# Designing an antibody Fv against a MarR family regulator

The target is a MarR family transcriptional regulator from Pseudomonadota.

Target sequence: MSTTDDSAESGEEPAVSDTQTDEQRQRAKALAGDLHSIVGRLKRRFREESKARDLTPSQWSVLRRLELEGPATVTSLARAEGMRPQSMGATVAVLIDKGVLVGAPDPDDGRQTILSISPTFFDSLTKGRAARDMWLKGAIQARLSPAEQEDLARAIELLQRLVDT

Starting Fv, with heavy chain (HC) and light chain (LC) each numbered sequentially: VH: DVKLVESGGGLVKPGGSLKLSCAASGFNFENAIMSWVRQTPEKRLEWVAIILFLENEKYYSDSVKGRFTISRDNAKNTLYLQMSSLKSEDTAMYYCTRLTFMADGNWGIYYWGQGTSVTVSS VL: DIQMTQSPASLSASVGETVTITCRASGNIDNLLAWYQQKQGKSPQLLVYNANNRLDGVPSRFSGSGSGTQYSLKINSLQPEDFGSYYCQHYRKFPYTFGGGTKLEIK

A model of the two together, with the target as the first chain:
Amino acid sequence: MSTTDDSAESGEEPAVSDTQTDEQRQRAKALAGDLHSIVGRLKRRFREESKARDLTPSQWSVLRRLELEGPATVTSLARAEGMRPQSMGATVAVLIDKGVLVGAPDPDDGRQTILSISPTFFDSLTKGRAARDMWLKGAIQARLSPAEQEDLARAIELLQRLVDT
Amino acid sequence: DVKLVESGGGLVKPGGSLKLSCAASGFNFENAIMSWVRQTPEKRLEWVAIILFLENEKYYSDSVKGRFTISRDNAKNTLYLQMSSLKSEDTAMYYCTRLTFMADGNWGIYYWGQGTSVTVSS
Amino acid sequence: DIQMTQSPASLSASVGETVTITCRASGNIDNLLAWYQQKQGKSPQLLVYNANNRLDGVPSRFSGSGSGTQYSLKINSLQPEDFGSYYCQHYRKFPYTFGGGTKLEIK
């Protein structure tokens, strides 16, 4: 503590690790609850503004993996998602039927199916994200003063510290 | 209901050209794997060409490579086969087919059209 | 390319008999093999995929078997509607070639 905490022989306890007041603990608990609530509400609003598809969590996980890592085989997706190949095959079949994914047999190995995000669905994701971002920018400009926007920027920095290692 | 309807067959002279069409309905066409299979007068079945969901992912049998072009129009739900430099051995019934992804992770040809006849004769 | 040799090319049998049609692949196809039935004047129809998986609605008297390069379609207790042509096809790798066909005729 550059503000006086380094006195090794002062006899003072480390103030931060062992001596938080009941008021500080109650504030942290309240903030955790409030943060959980507002993050949930914000995620829901983001889905609405982006017109996000109603997919299961496992279906979204497959989609996110393909978006981030590019085309993959059913076998490699099954391994990465901790699923048996047959179970992944069923999940993929639903996503192909919904037009979310496209797939093809490997021309050199019919045992393998190469999967990617359908171009039409990828375009809809891109448009949805742009619409969400446009809405958010507009809401910030319309509902927050310049000073409140500065407060939001500081809050975002704090949130980054919470989720970073 | 999946429905595949071929058209554009006919009589053509050797060296001529012909464009086959297949009108598709009852499924998401733009994400489907489509192919052409032909049946010769001797009743042999021959795989001709396959097109994946992207226009540049096309594969041909050696007997038609360089002479035939498979293509698709996703806005019209239509598969095409442009045939050029036709030979007598191209005489066949041409079937439009759709490959189906099975839940066990394998592909099968489940949907066949009724076919359109092509005769290459002097 | 993997070639499919189908035998016999023609087969005569009576209603109630059991017949077997075989296909030999020029290389291992890892059970990636389909069987089709084609009745006179109709397009082919899938019967069996992955060598031994019967499609829903196909009678149980049809059975596929085999592995590696050797595959068979067995038809037990032939019915009048079973006469026609039968084809195998592999899908191990492009091109997806067919067997030469077997014409099954009533004796």

All structures and outcomes here are computer predictions, untested by experiment.

## Design 1

Problem: What does HC L52→F / LC L32→S do to the starting Fv, the initial template?

Solution: Predicted affinity decreases sharply, and no reliable binding pose emerges. In the template, HC L52 in CDR-H2 rests on target strand residue A104, while LC L32 in CDR-L1 covers target loop residues G110 and R111. Serine may be too small and polar to provide that cover, though either replacement could be responsible.

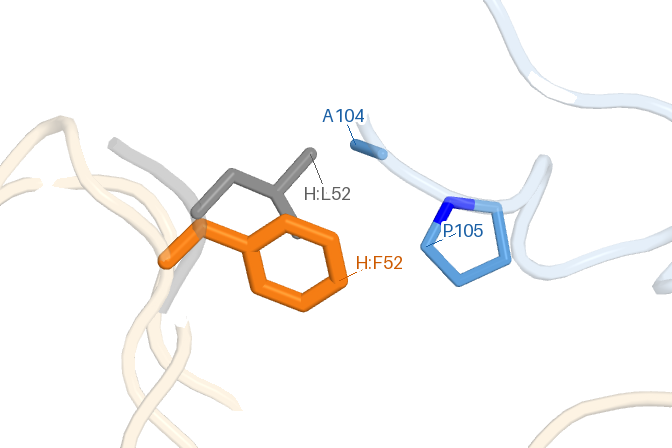
HC L52→F near target A104 and P105, with the old side chain gray, the new one orange and target residues blue. Here and below, any dashes link polar atoms that lie close in one sampled model; the description keeps to bonds found in a majority of the models.

## Design 2

Problem: How does HC I33→P / HC G105→S / LC R92→Y compare with the template?

Solution: Predicted affinity decreases greatly, leaving the pose uncertain. HC I33 normally lies against target A104, and HC G105 only grazes target T113. LC R92 in CDR-L3 forms a salt bridge with target D109 and hydrogen bonds to the backbone of D108 and G110. Tyrosine cannot keep the salt bridge, and proline may distort CDR-H1.

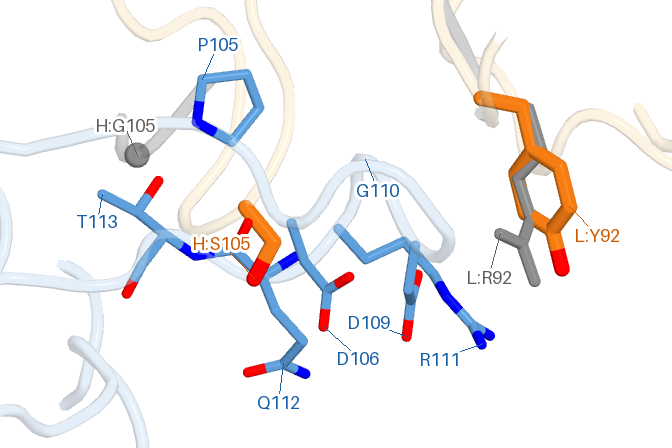
LC R92→Y and HC G105→S near target D109, G110, R111 and T113.

## Design 3

Problem: What follows from HC E30→K / HC F53→D?

Solution: There is a large decrease in predicted affinity, with no dependable pose. In the template, HC E30 hydrogen bonds to target T120 and HC F53 sits against target V102. Putting a charge where a ring meets valine is plausibly costly, since the nonpolar surface cannot replace the water that aspartate would shed.

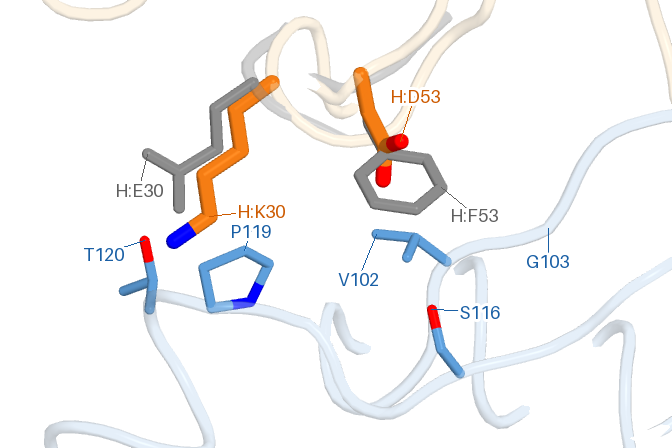
HC F53→D and HC E30→K near target V102, G103 and T120.

## Design 4

Problem: How does the Fv fare with HC E30→R / HC L52→Y / HC W107→F?

Solution: Predicted affinity increases, and this design becomes the template. HC R30 trades the hydrogen bond to target T120 for a salt bridge with D123 on the same helix. HC Y52 extends beyond target A104 to P105 and P107 and hydrogen bonds to the P105 backbone. Tyrosine seems well suited here, offering a ring for the prolines and a hydroxyl for the backbone.

HC F107 in CDR-H3 keeps only target P105, giving up tryptophan's contacts with G103, A104 and T113. Elsewhere, HC N31 gains hydrogen bonds to target T120, HC F101 exchanges target A93 for G103, and LC R92 loses its bond to target D108. No single replacement can be credited.

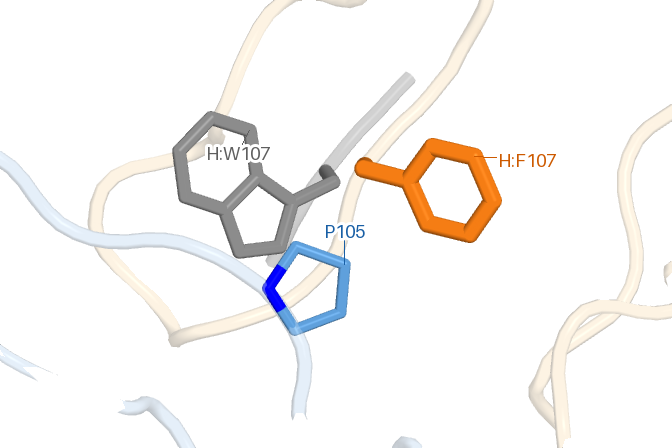
HC W107→F beside target P105.

## Design 5

Problem: What is the effect of HC Y59→M / HC N106→E on the new template?

Solution: Predicted affinity decreases steeply, and the pose is unresolved. The template's HC Y59 lies against target P107, a ring-on-ring contact that flexible methionine may reproduce poorly. HC N106 just brushes target G110, so glutamate might also bring unwelcome charge near the target's D108 and D109.

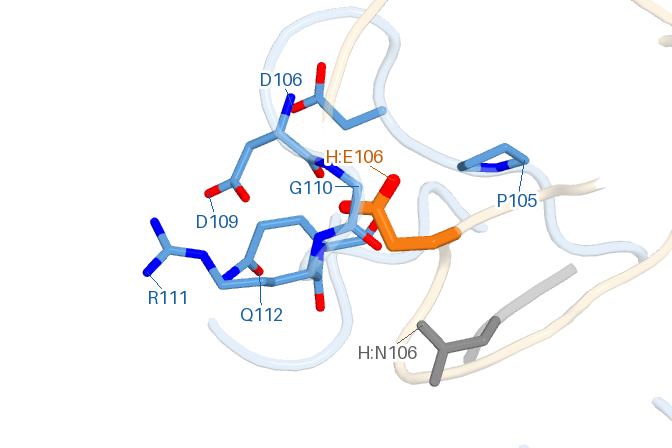
HC N106→E near target D109, G110 and R111.

## Design 6

Problem: Where does HC N31→I / HC F101→L leave the Fv?

Solution: A large decrease in predicted affinity results, without a credible pose. HC N31 in CDR-H1 touches target V102 and hydrogen bonds to both the side chain and backbone of T120, which an isoleucine side chain cannot do. Leucine may also fit less well than HC F101 against target G103, A104 and T113.

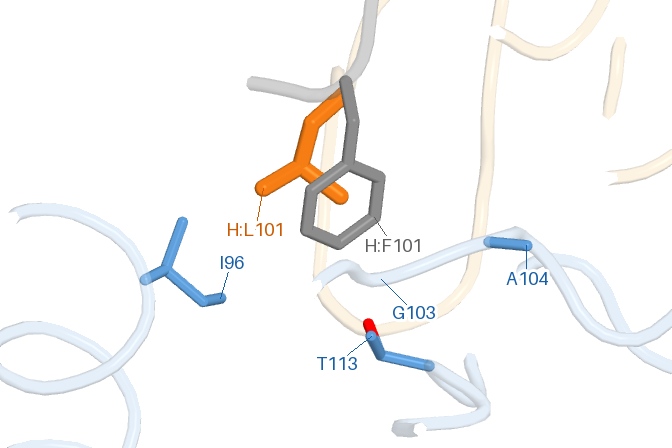
HC F101→L near target I96, G103, A104 and T113.

## Design 7

Problem: What happens with HC I33→F / LC L32→W?

Solution: Predicted affinity decreases greatly, and the Fv cannot be placed reliably. Both replacements enlarge existing contacts, HC I33 on target A104 and LC L32 on target G110 and R111. The rings may crowd these sites. Designs with smaller and larger residues at LC 32 both fare poorly, though neither isolates that position.

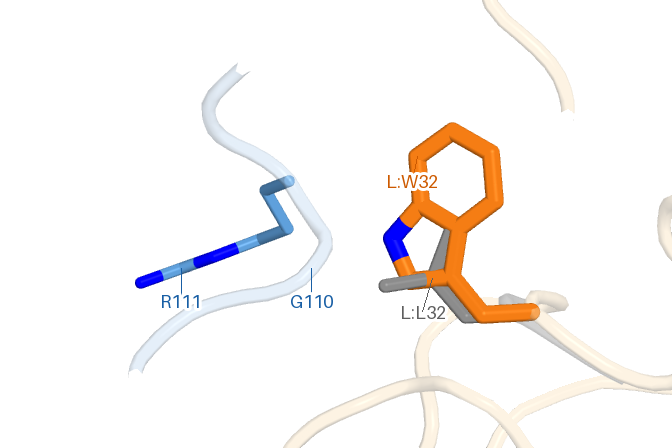
LC L32→W beside target G110 and R111.

## Design 8

Problem: How does HC N28→T / HC N31→D / HC G105→D perform?

Solution: Predicted affinity again decreases sharply, with no trustworthy pose. In the template, HC N31 bonds to target T120, whereas HC N28 and G105 merely skim target T120 and T113, respectively. These contacts do not identify the cause. CDR-H3 may need glycine's flexibility, since Design 2 also replaces it.

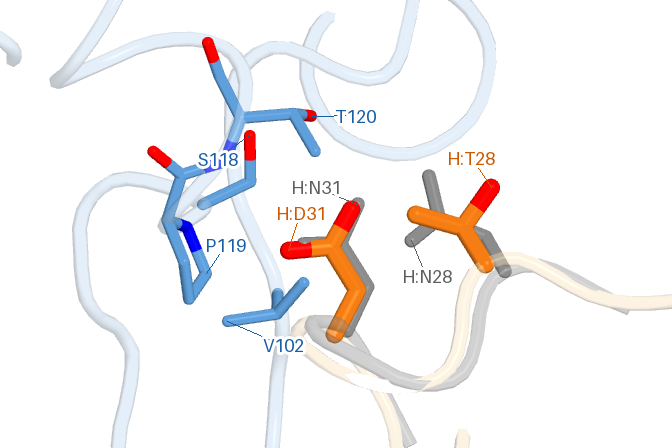
HC N31→D and HC N28→T near target V102, S118 and T120.

## Design 9

Problem: What comes of HC N28→W / HC Y52→I / HC Y59→E?

Solution: Predicted affinity decreases, and the Fv adopts a different pose. HC W28 leaves the edge of target T120 to lie against E69, G70 and P71, with a backbone hydrogen bond to L68. HC I52 meets target T126, and HC E59 has no lasting contact. Removing both tyrosines probably weakens the hold on target P105 and P107.

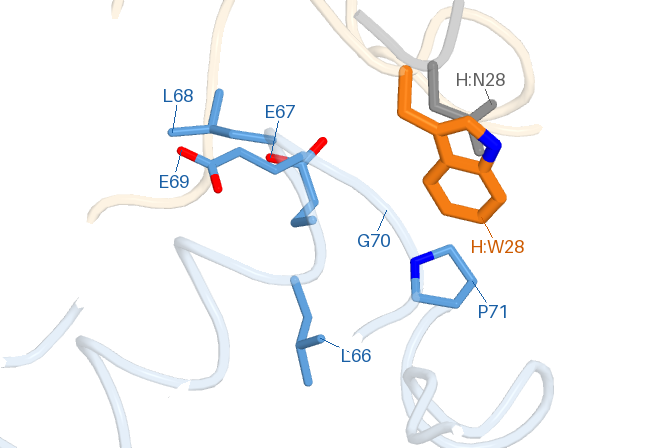
HC N28→W near target L68, E69, G70 and P71.

## Design 10

Problem: What does HC R30→E / HC Y52→W change?

Solution: The decrease in predicted affinity is large, and no clear pose forms. Restoring glutamate removes the salt bridge to target D123 and puts a like charge in its place. Tryptophan is bulkier than HC Y52 and lacks its hydroxyl, so it may miss the bond to the target P105 backbone.

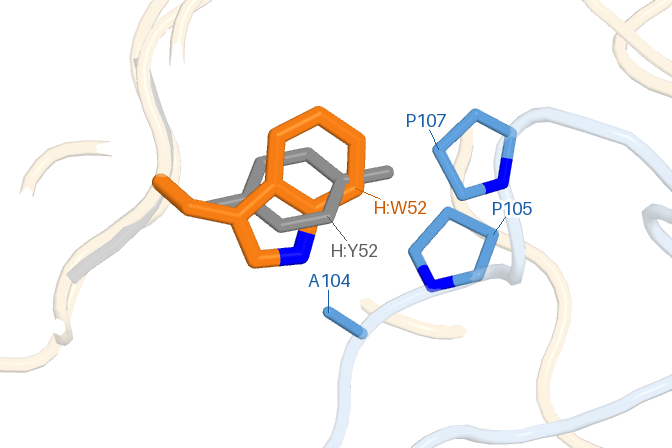
HC Y52→W near target A104, P105 and P107.

## Design 11

Problem: How does HC Y52→L / LC K93→L measure up?

Solution: Predicted affinity decreases greatly, and the pose is indeterminate. In the starting Fv, HC L52 reaches only target A104, so restoring it likely sacrifices tyrosine's proline contacts and hydrogen bond. LC K93 in CDR-L3 lies against target D108, an acidic neighbor that should suit lysine better than leucine.

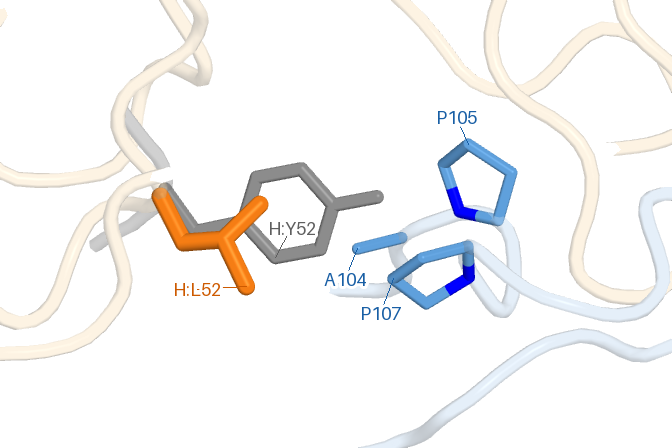
HC Y52→L near target A104, P105 and P107.

## Design 12

Problem: What results from HC N31→L / HC F101→Y?

Solution: Predicted affinity decreases. HC L31 still touches target V102 but loses the hydrogen bonds to T120. HC Y101 keeps phenylalanine's contact with target T113 while losing G103 and A104. As in Design 6, a nonpolar residue at HC 31 accompanies a decrease, though HC 101 changes both times.

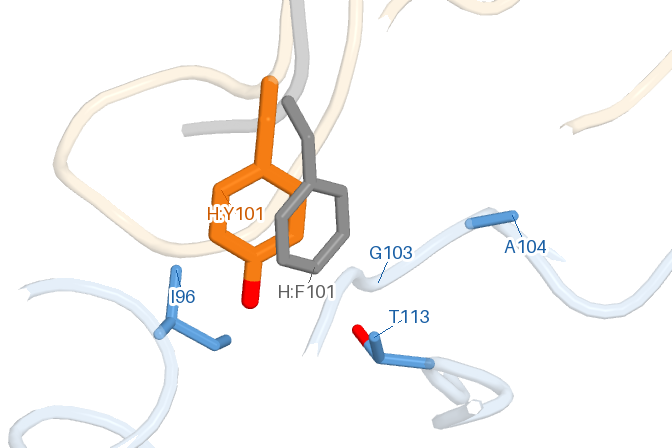
HC F101→Y near target I96, G103, A104 and T113.

## Design 13

Problem: What results from HC N28→D / HC F101→Y?

Solution: Predicted affinity increases, making this the template. HC D28 turns a glancing contact with target T120 into a hydrogen bond, a natural role for a carboxylate near threonine. HC Y101 only brushes target I96 and T113, so its contacts explain no gain. Its presence here suggests that HC L31 is the likelier liability in Design 12.

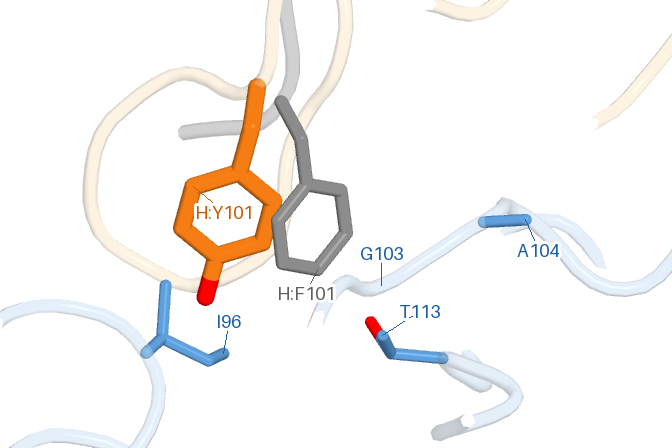
HC F101→Y near target I96, G103, A104 and T113.

## Design 14

Problem: How does HC N31→D / HC I109→L compare with this template?

Solution: Predicted affinity increases, and both replacements are kept. HC D31 retains the target V102 contact and T120 hydrogen bonds and adds a bond to S118, while HC D28 loses its bond to T120. Neither residue at HC 109 in CDR-H3 steadily touches the target. The added bond is a plausible but unproven explanation. Design 8 also contains HC D31, so its decrease probably reflects the accompanying replacements or the different template.

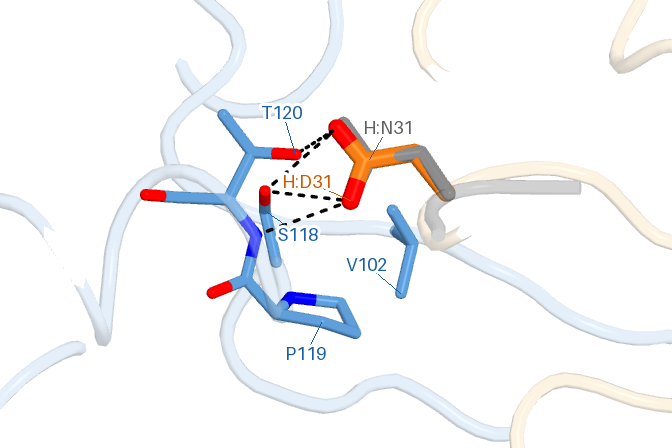
HC N31→D near target V102, S118 and T120.

## The final design and what the target favors

Design 14 is the best overall, with a confidently modelled interface and a large increase in predicted affinity over the start. It carries HC N28→D / E30→R / N31→D / L52→Y / F101→Y / W107→F / I109→L.

Final sequence: VH: DVKLVESGGGLVKPGGSLKLSCAASGFDFRDAIMSWVRQTPEKRLEWVAIIYFLENEKYYSDSVKGRFTISRDNAKNTLYLQMSSLKSEDTAMYYCTRLTYMADGNFGLYYWGQGTSVTVSS VL: DIQMTQSPASLSASVGETVTITCRASGNIDNLLAWYQQKQGKSPQLLVYNANNRLDGVPSRFSGSGSGTQYSLKINSLQPEDFGSYYCQHYRKFPYTFGGGTKLEIK

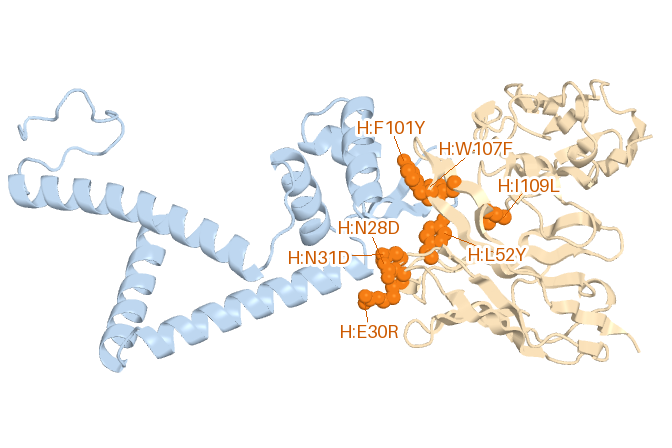
The final complex, with the target pale blue, the binder pale orange and side chains differing from the start as orange spheres.

The predictions favor nonpolar cover for the target's V102–P105 strand and nearby P107. Aromatic rings at HC 53, 59 and 107 and LC 94 provide it, along with aliphatic HC I33 and L99. Tyrosine at HC 52 adds a hydrogen bond to the target P105 backbone, and HC Y101 rests on target I96.

Target S118 and T120 suit a short hydrogen-bond acceptor at HC 31. The bonds from HC 28 and 30 appear less central, as neither persists in the final interface. The target's D108–R111 loop calls for complementary charges: LC K93 by D108, LC R92 with D109 and LC D30 with R111, with mid-sized LC L32 covering G110 and R111.

Since replacements always come in groups, the cautions are tentative. The predictions disfavor a nonpolar HC 31, charge at HC 53, removal of the tyrosines at HC 52 and 59, bulky rings at HC 33 or LC 32, and loss of HC G105 or the positive charges at LC 92 and 93.